# Recognizing a mixed polar and aromatic site on a DUF5043 protein

The site on this DUF5043 domain-containing protein from Prevotella sp. KH2C16 combines aromatic rings, charged side chains and exposed backbone. A binder must cover the nonpolar surface while replacing the hydrogen bonds that polar groups lose when water leaves. Here the binder is a nanobody.

Target sequence: MKPRAFLLILSLFLLSLPLRAQTNYYQTTKDFHEDGYVYRCETYGGSGYLQLYNLNNKYIHVSQKYLATGKNVPMYDMTEEFEKENWTKPKCYSIVNNAFTKEQTESCRGHTLGIELYINSETGKVMEVSFDFVNFGPFAYIPVSVFRKIETQLIEGVWFVPTEGGRKLNYISLYWNQELGTQIHK

Starting nanobody: QVQLVESGGGLVQAGGSLRLSCAASESIHSRFFMGWFRQAPGPEREFVATINWGGDDTYYRNSVKGRFTISRDNAKNTVYLQMNNMKPEDTAVYYCAAFRKGSTFNDENEIYWGQGTQVTVSS

Predicted starting complex, target first:
């Protein structure tokens, strides 16, 4: 009978839907007290846009400044802050990609993760990392431990060579937006 | 996506004053600068003024220094341009912008533009 067959098809369709509860971790400004670190999610009004970062980060709300004068670097100062190198972009993309499972990567397809590095202007070592994304997208279901792994590996595994102009700053920075699984050719 | 809506444009006599407003549909996070640009017939879009998120760092095109003041009200998610002692050469479409400064692996920096508001200064 067509009505019974329709009900069986609808019943099978409902059983094929994901029934697990998914936790949106990042709906409001809050702290995540983990074993050995604390992360902060900071939301911006009703936008759904957020920053996620290690609470020990010191530069998250500090403008770039010239060390000699203490004045803010103006937006139109386009001085290169570090030397361009061929290995840093593919390494950064690889670290980010490898932190996610295949399932997480597929769930985030078509969406980007924002990443910012705060880099020691004297040594070129990564000091701090922050993330940004929307809490109504798939990154909102990714636990803090994944972002902590990315932070740790970027700090340990990537460095830059500051330019003369970069050494004049209180810190140098690099940001990008990444869709998971993007491969950068060496 | 951030949407920017300018208002306050119109016709003003030379020597007069006008105040532009730019409301963002959502809060702009601390890594963004806000600014005003303008485009007269023929020339490219030119820089007018910028302000950082904290409001303590402002920059002006030389031809508007002392006449124009940029400010912001983060509680209202709005940036303002107060234009005093206006001149016919200030006639243009004025655009609000939000942009993220810094080195990037992206092909280009993030920039969001408003639709623009016409300002006309009659002599």
């Amino acid at each position: 009978m067509k009505p019974r067959a329709f009900l069986l098809i609808l019943s099978l369709f409902l059983l094929s839907l994901p029934l697990r509860a998914q936790t949106n971790y990042y709906q409001t400004t809050k702290d995540f007290h983990e074993d050995g670190y604390v992360y902060r999610c900071e939301t911006y009004g009703g936008s759904g846009y957020l920053q996620l970062y290690n609470l020990n980060n010191k530069y998250i709300h500090v403008s770039q400044k010239y060390l000699a004068t203490g004045k803010n670097v103006p937006m139109y100062d386009m001085t290169e802050e570090f030397e361009k190198e061929n290995w840093t972009k593919p390494k950064c993309y690889s670290i980010v990609n490898n932190a996610f499972t295949k399932e997480q990567t597929e769930s985030c397809r078509g969406h980007t993760l924002g990443i910012e590095l705060y880099i020691n202007s004297e040594t070129g070592k990564v000091m701090e990392v922050s993330f940004d994304f929307v809490n109504f997208g798939p990154f909102a279901y990714i636990p803090v431990s994944v972002f902590r792994k990315i932070e740790t590996q970027l700090i340990e595994g990537v460095w830059f060579v500051p330019t003369e102009g970069g050494r004049k700053l209180n810190y140098i920075s690099l940001y990008w937006n990444q869709e998971l699984g993007t491969q950068i050719h060496k | 996506q951030v949407q920017l809506v300018e208002s306050g444009g119109g016709l003003v006599q030379a020597g007069g004053s006008l105040r532009l407003s730019c409301a963002a549909s959502e809060s702009i996070h601390s890594r963004f600068f806000m600014g005003w640009f303008r485009q007269a017939p023929g020339p490219e879009r030119e820089f007018v003024a910028t302000i950082n998120w904290g409001g303590d760092d402002t920059y002006y095109r030389n031809s508007v220094k002392g006449r124009f003041t940029i400010s912001r009200d983060n509680a209202k998610n709005t940036v303002y341009l107060q234009m005093n002692n206006m001149k016919p050469e200030d006639t243009a479409v004025y655009y609000c912008a939000a942009f993220r400064k810094g080195s990037t692996f992206n092909d280009e920096n993030e920039i969001y533009w408003g639709q623009g508001t016409q300002v006309t200064v009659s002599s």

All structures and effects on binding come from computation, not measurement. Each step mutates the reference, the best design so far, and its mutations are discarded unless the variant replaces it. Numbering is sequential along each chain and follows no antibody scheme.

## CDR3 and the pocket between helix and strand

Step 1 combines S27G with F105H and is predicted to weaken binding greatly. In the reference, binder Ser27 rests against target Tyr44, while Phe105 fills a target pocket formed by Thr88, Lys89, Cys92, Tyr93, Leu174 and Trp176. The variant cannot be placed reliably; a smaller, more polar ring may suit this largely nonpolar pocket poorly.

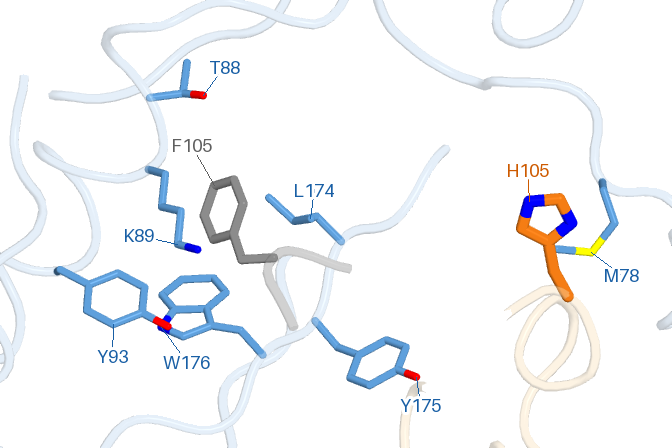
F105H is overlaid on the earlier pose near target Tyr93 and Trp176, with the old side chain gray, the new one orange and target residues blue. The close-ups each come from a single predicted structure, whose polar contacts are dashed; the discussion ignores those that don't recur across predictions.

In step 2, G102L and F105W are expected to reduce affinity sharply. Binder Gly102 only grazes target Tyr175, and the variant has no dependable pose. Leucine may restrict the loop's shape, or tryptophan may crowd the pocket.

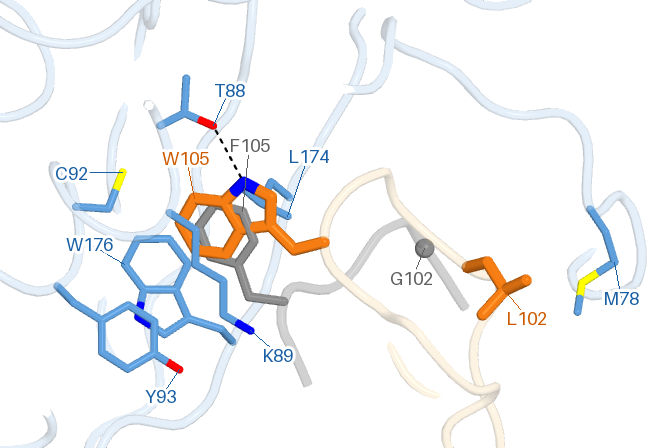
F105W and G102L are shown with target Lys89, Tyr93 and Trp176.

Step 3, with D56L, F105Y and N106W, is predicted to be harmful. Binder Trp106 takes over the pocket, and Tyr105 moves out to target Glu83 and Lys84. The pose shifts, breaking the backbone hydrogen bond between binder Ser103 and target Tyr175. Position 56 has no lasting contact either way, so competition between adjacent aromatics is a plausible cause.

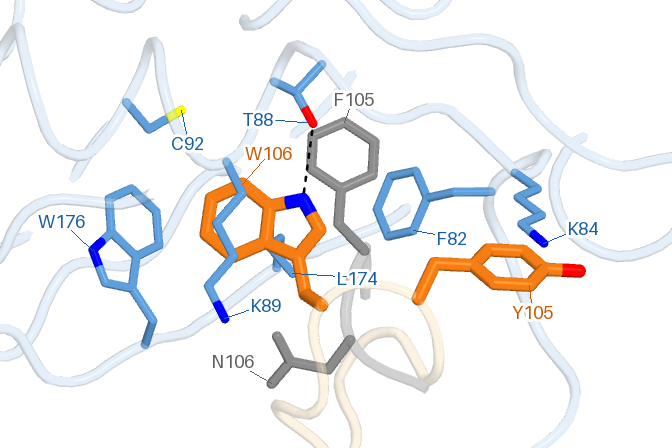
F105Y and N106W appear near target Lys84 and Trp176, with the old binder overlaid on the new pose.

## The acidic pair and the strand edge

F33V, T50A and R100P, in step 4, are predicted to weaken binding severely. Proline gives up binder Arg100's salt bridges to target Glu116 and Asp132, and the pose shifts. Val33 still touches target Met75, but Ala50 does not. The lost charge pairing is the likeliest cause, though it is not isolated.

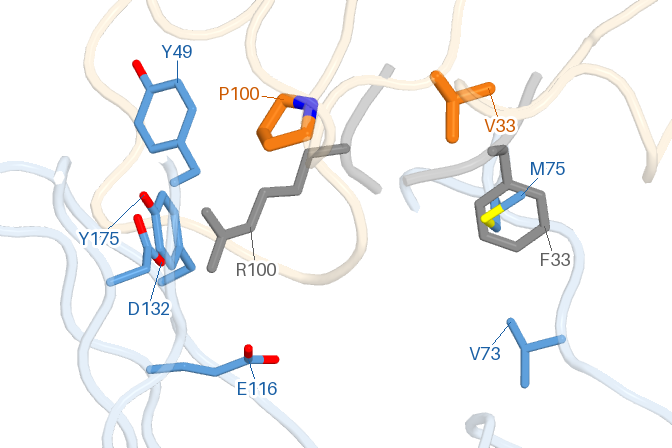
R100P and F33V are shown with target Met75, Glu116 and Asp132.

Step 5 introduces G102M and S103T, and affinity is expected to fall steeply. In the reference, binder Ser103 touches target Phe82 and pairs with the backbone of Tyr175; the variant yields no trustworthy pose. Both replacements of Gly102 share this result, hinting that the loop needs glycine's flexibility or small size.

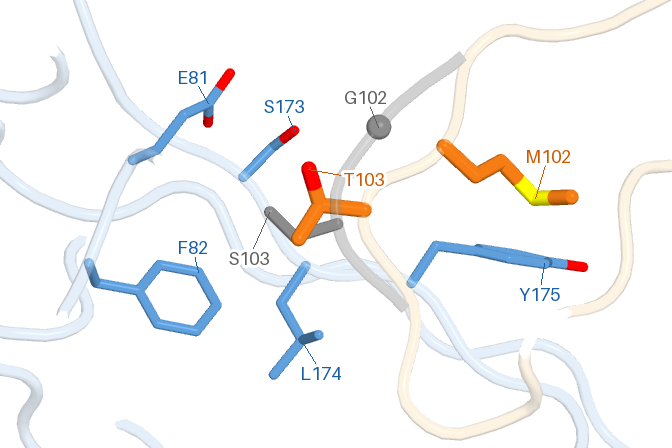
S103T and G102M are shown with target Phe82 and Tyr175.

The mutations of step 6, F99I, S103T and T104S, are predicted to be harmless but bring no gain, so the reference stays. Binder Ile99 still meets target Met75, while Thr103 and Ser104 preserve the hydrogen bonds to target Tyr175. Tolerance of Thr103 here points toward Met102 as the problem in step 5.

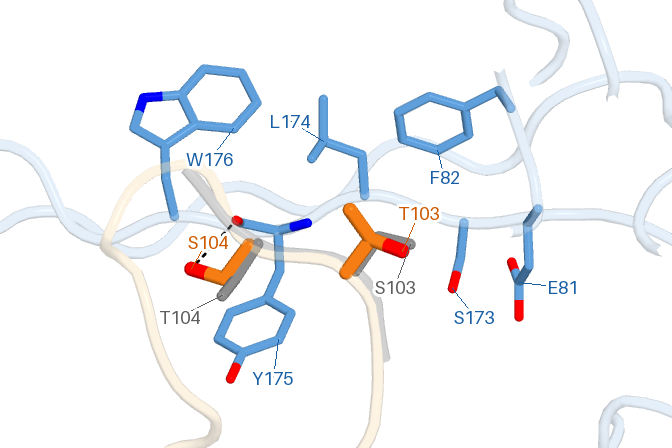
S103T and T104S lie beside target Leu174 and Tyr175.

## The pocket and its flanking contacts

Step 7 pairs S30D with F105Y and is expected to enhance affinity; both mutations enter the reference. Binder Asp30 keeps serine's hydrogen bond to target His61 and adds one to Gln51. Tyr105, with Asn106 beside it this time, stays in the pocket and adds hydrogen bonds to target Thr88 and the helix backbone. Either mutation could account for the gain, which comes despite binder Tyr59 losing contact with target Asn72 and Pro74.

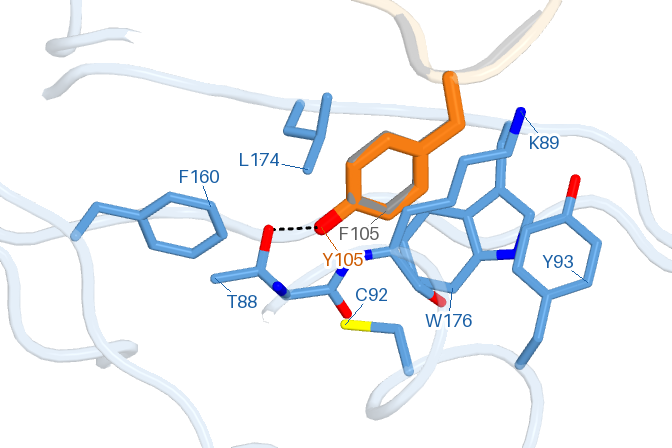
F105Y is shown among target Thr88, Lys89, Tyr93 and Trp176.

With I28L, Y59F and Y105L, step 8 is predicted to weaken binding. Binder Leu28 still touches target Tyr49, and Phe59 still touches target Tyr76. Leu105 retains most of the pocket contacts but lacks tyrosine's side-chain hydrogen bonds, suggesting that nonpolar filling alone is an incomplete substitute.

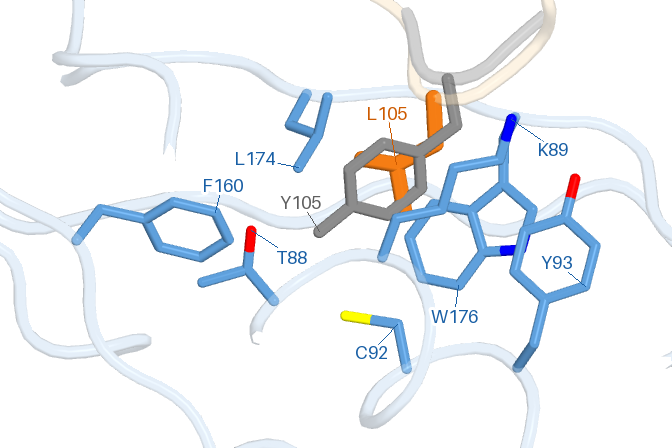
Y105L is shown among target Thr88, Cys92 and Leu174.

Step 9 makes Y105R, N106D and Y112R, a set predicted to be very harmful. In the reference, binder Asn106 lies on target Trp176 and bonds to the backbone of Asn177, while Tyr112 only brushes target Tyr49. No reliable pose emerges, but burying arginine's charge in the pocket would probably be costly.

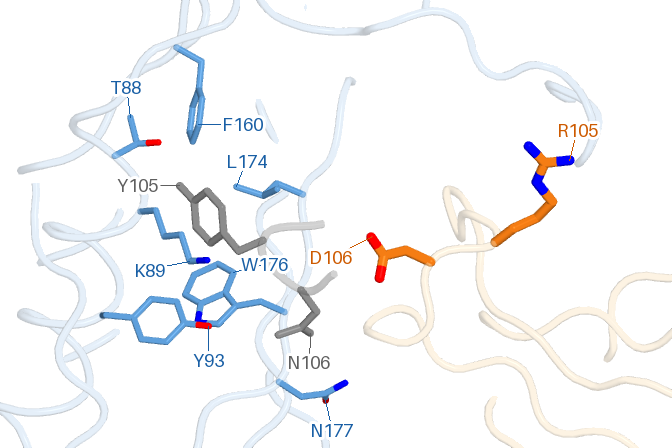
Y105R and N106D are overlaid on the earlier pose near target Trp176 and Asn177.

In step 10, S103G and N109Y are expected to reduce affinity markedly. Binder Gly103 still bonds to the target's strand but loses serine's packing against Phe82 and Leu174. Tyr109 exchanges asparagine's hydrogen bond to target Tyr175 for contact with Met78. Binder residues 104, 105 and 110 also lose contacts with Tyr175, so the whole segment seems less well seated.

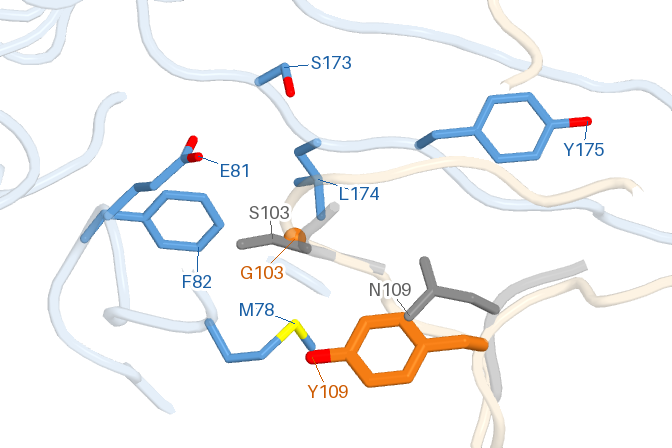
S103G and N109Y are shown with target Met78, Phe82 and Tyr175.

## CDR1, CDR3 and the target's loops

Step 11 brings I28F, F33Y and K101R, which are predicted to strengthen binding and are carried forward. Binder Arg101 keeps lysine's contacts with target Met75 and the Asp77 backbone, adding packing against Val73, a hydrogen bond to Gln64 and a salt bridge to Glu81. Its broad guanidinium group, able to engage several partners at once, plausibly helps, though the credit may be shared. Phe28 maintains contact with target Tyr49, and Tyr33 just reaches target Val73.

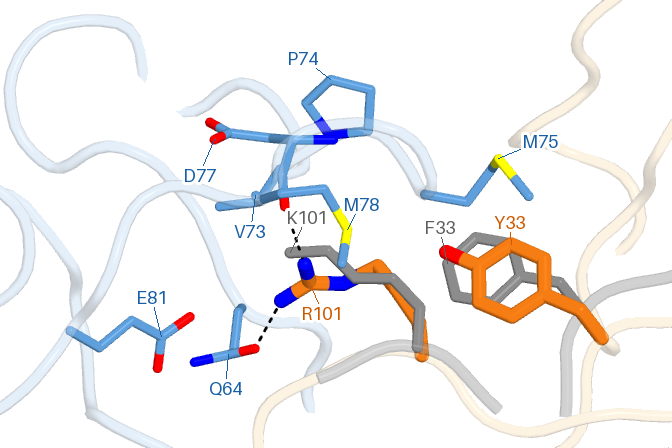
K101R and F33Y are shown with target Gln64, Val73 and Glu81.

For E26S, D30V and Y59M in step 12, the prediction is much weaker binding. Binder Val30 cannot form aspartate's hydrogen bonds, which in the current reference reach target Tyr44, Gln51 and His61. Ser26 loses glutamate's bond to target Ser47 and its packing against Phe136. Met59 still touches target Tyr76, so the CDR1 losses are the likelier explanation.

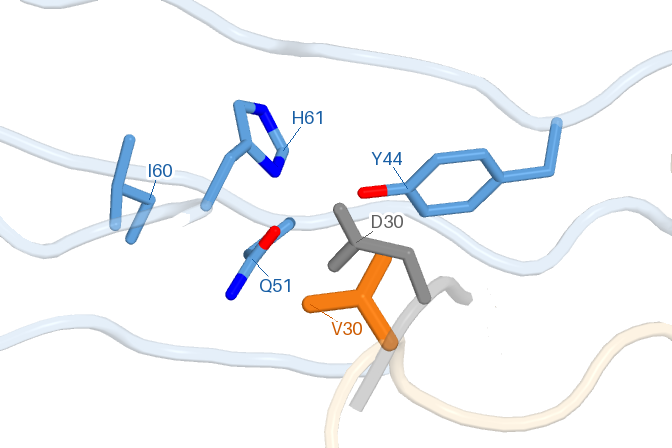
D30V is shown with target Tyr44, Gln51 and His61.

Step 13, R31K with E110V, is predicted to be helpful and becomes the reference. Binder Lys31 gives up arginine's salt bridge to target Glu116, keeps the hydrogen bond to Tyr171 and gains bonds to the backbone of target Tyr59 and Val62. Its compact ammonium group may fit well among these carbonyls. Val110 loses glutamate's bond to target Asn177 and finds no steady partner, so contacts do not explain any benefit from it.

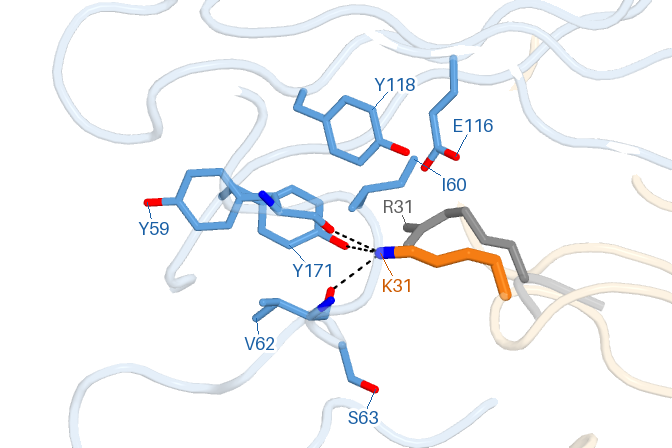
R31K is shown with target Tyr59, Val62, Glu116 and Tyr171.

S27F, Y33K and Y59A make up step 14 and are expected to reduce affinity greatly. Binder Ser27 touches target Tyr44 and bonds through its backbone to Ser47, whereas Phe27 merely skims Ser47. Its neighbors Glu26 and Phe28 lose contacts too, as though the bulky ring lifts CDR1. Lys33 and Ala59 still touch target Met75 and Tyr76, respectively, though perhaps less favorably.

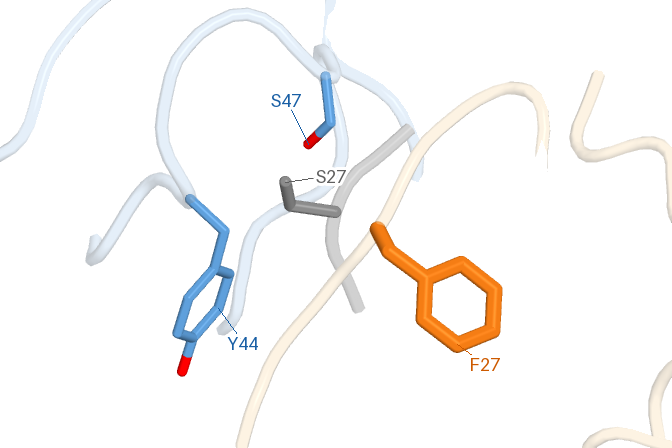
S27F is shown beside target Tyr44 and Ser47.

Step 15 combines F28H, R101S and N106Y and is predicted to be strongly harmful. Binder His28 leaves target Tyr49, and Ser101 loses arginine's entire polar network. Tyr106 enters the pocket and the pose shifts, echoing Trp106 in step 3. Any of these changes could contribute.

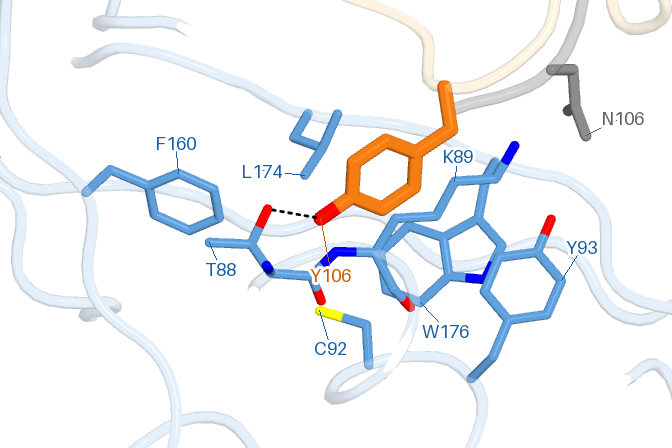
N106Y is shown among target Thr88, Lys89 and Trp176.

In step 16, E26I, S27G and T104I are predicted to weaken binding substantially. Binder Ile26 cannot reproduce glutamate's hydrogen bonds to target Ser47 and Gly48, and Gly27 no longer touches target Tyr44. Ile104 lacks the hydroxyl that bonds to the backbone of target Tyr175. Serine preserves that bond in step 6, suggesting that the hydroxyl is the useful part of threonine here.

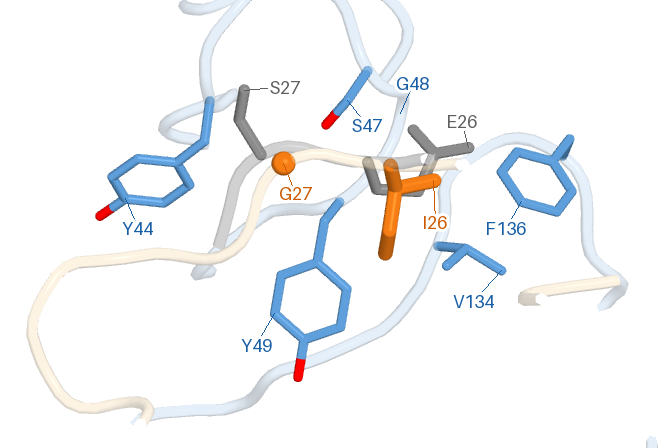
E26I and S27G are shown with target Tyr44, Ser47 and Gly48.

## The assembled interface

The best design is that of step 13, carrying I28F, S30D, R31K, F33Y, K101R, F105Y and E110V. It is predicted to bind far better than the starting nanobody, and its interface is modelled with confidence.

Final nanobody: QVQLVESGGGLVQAGGSLRLSCAASESFHDKFYMGWFRQAPGPEREFVATINWGGDDTYYRNSVKGRFTISRDNAKNTVYLQMNNMKPEDTAVYYCAAFRRGSTYNDENVIYWGQGTQVTVSS

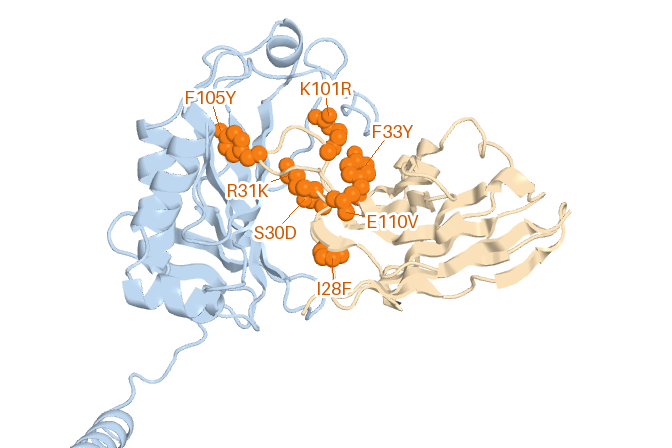
The final complex shows the target in pale blue and the binder in pale orange, with side chains that differ from the start as orange spheres.

The predictions favor a CDR3 that seats Tyr105 in the pocket, combining ring packing with hydrogen bonds to the helix. Around it they favor Gly102, small hydroxyl-bearing residues at 103 and 104 along the target's strand, and Asn106. Binder Arg100 suits target Glu116 and Asp132, while Arg101 suits target Gln64 and Glu81. In CDR1 they favor hydrogen-bonding carboxylates at 26 and 30, serine at 27, a nonpolar residue at 28 against target Tyr49, and lysine at 31.

The predictions disfavor histidine, tryptophan, leucine or arginine at binder position 105, a competing aromatic at 106, bulk at 27 or 102, and loss of the polar groups at 26, 30, 100, 101, 103 and 104. Because every step changes several residues, each of these preferences remains an inference.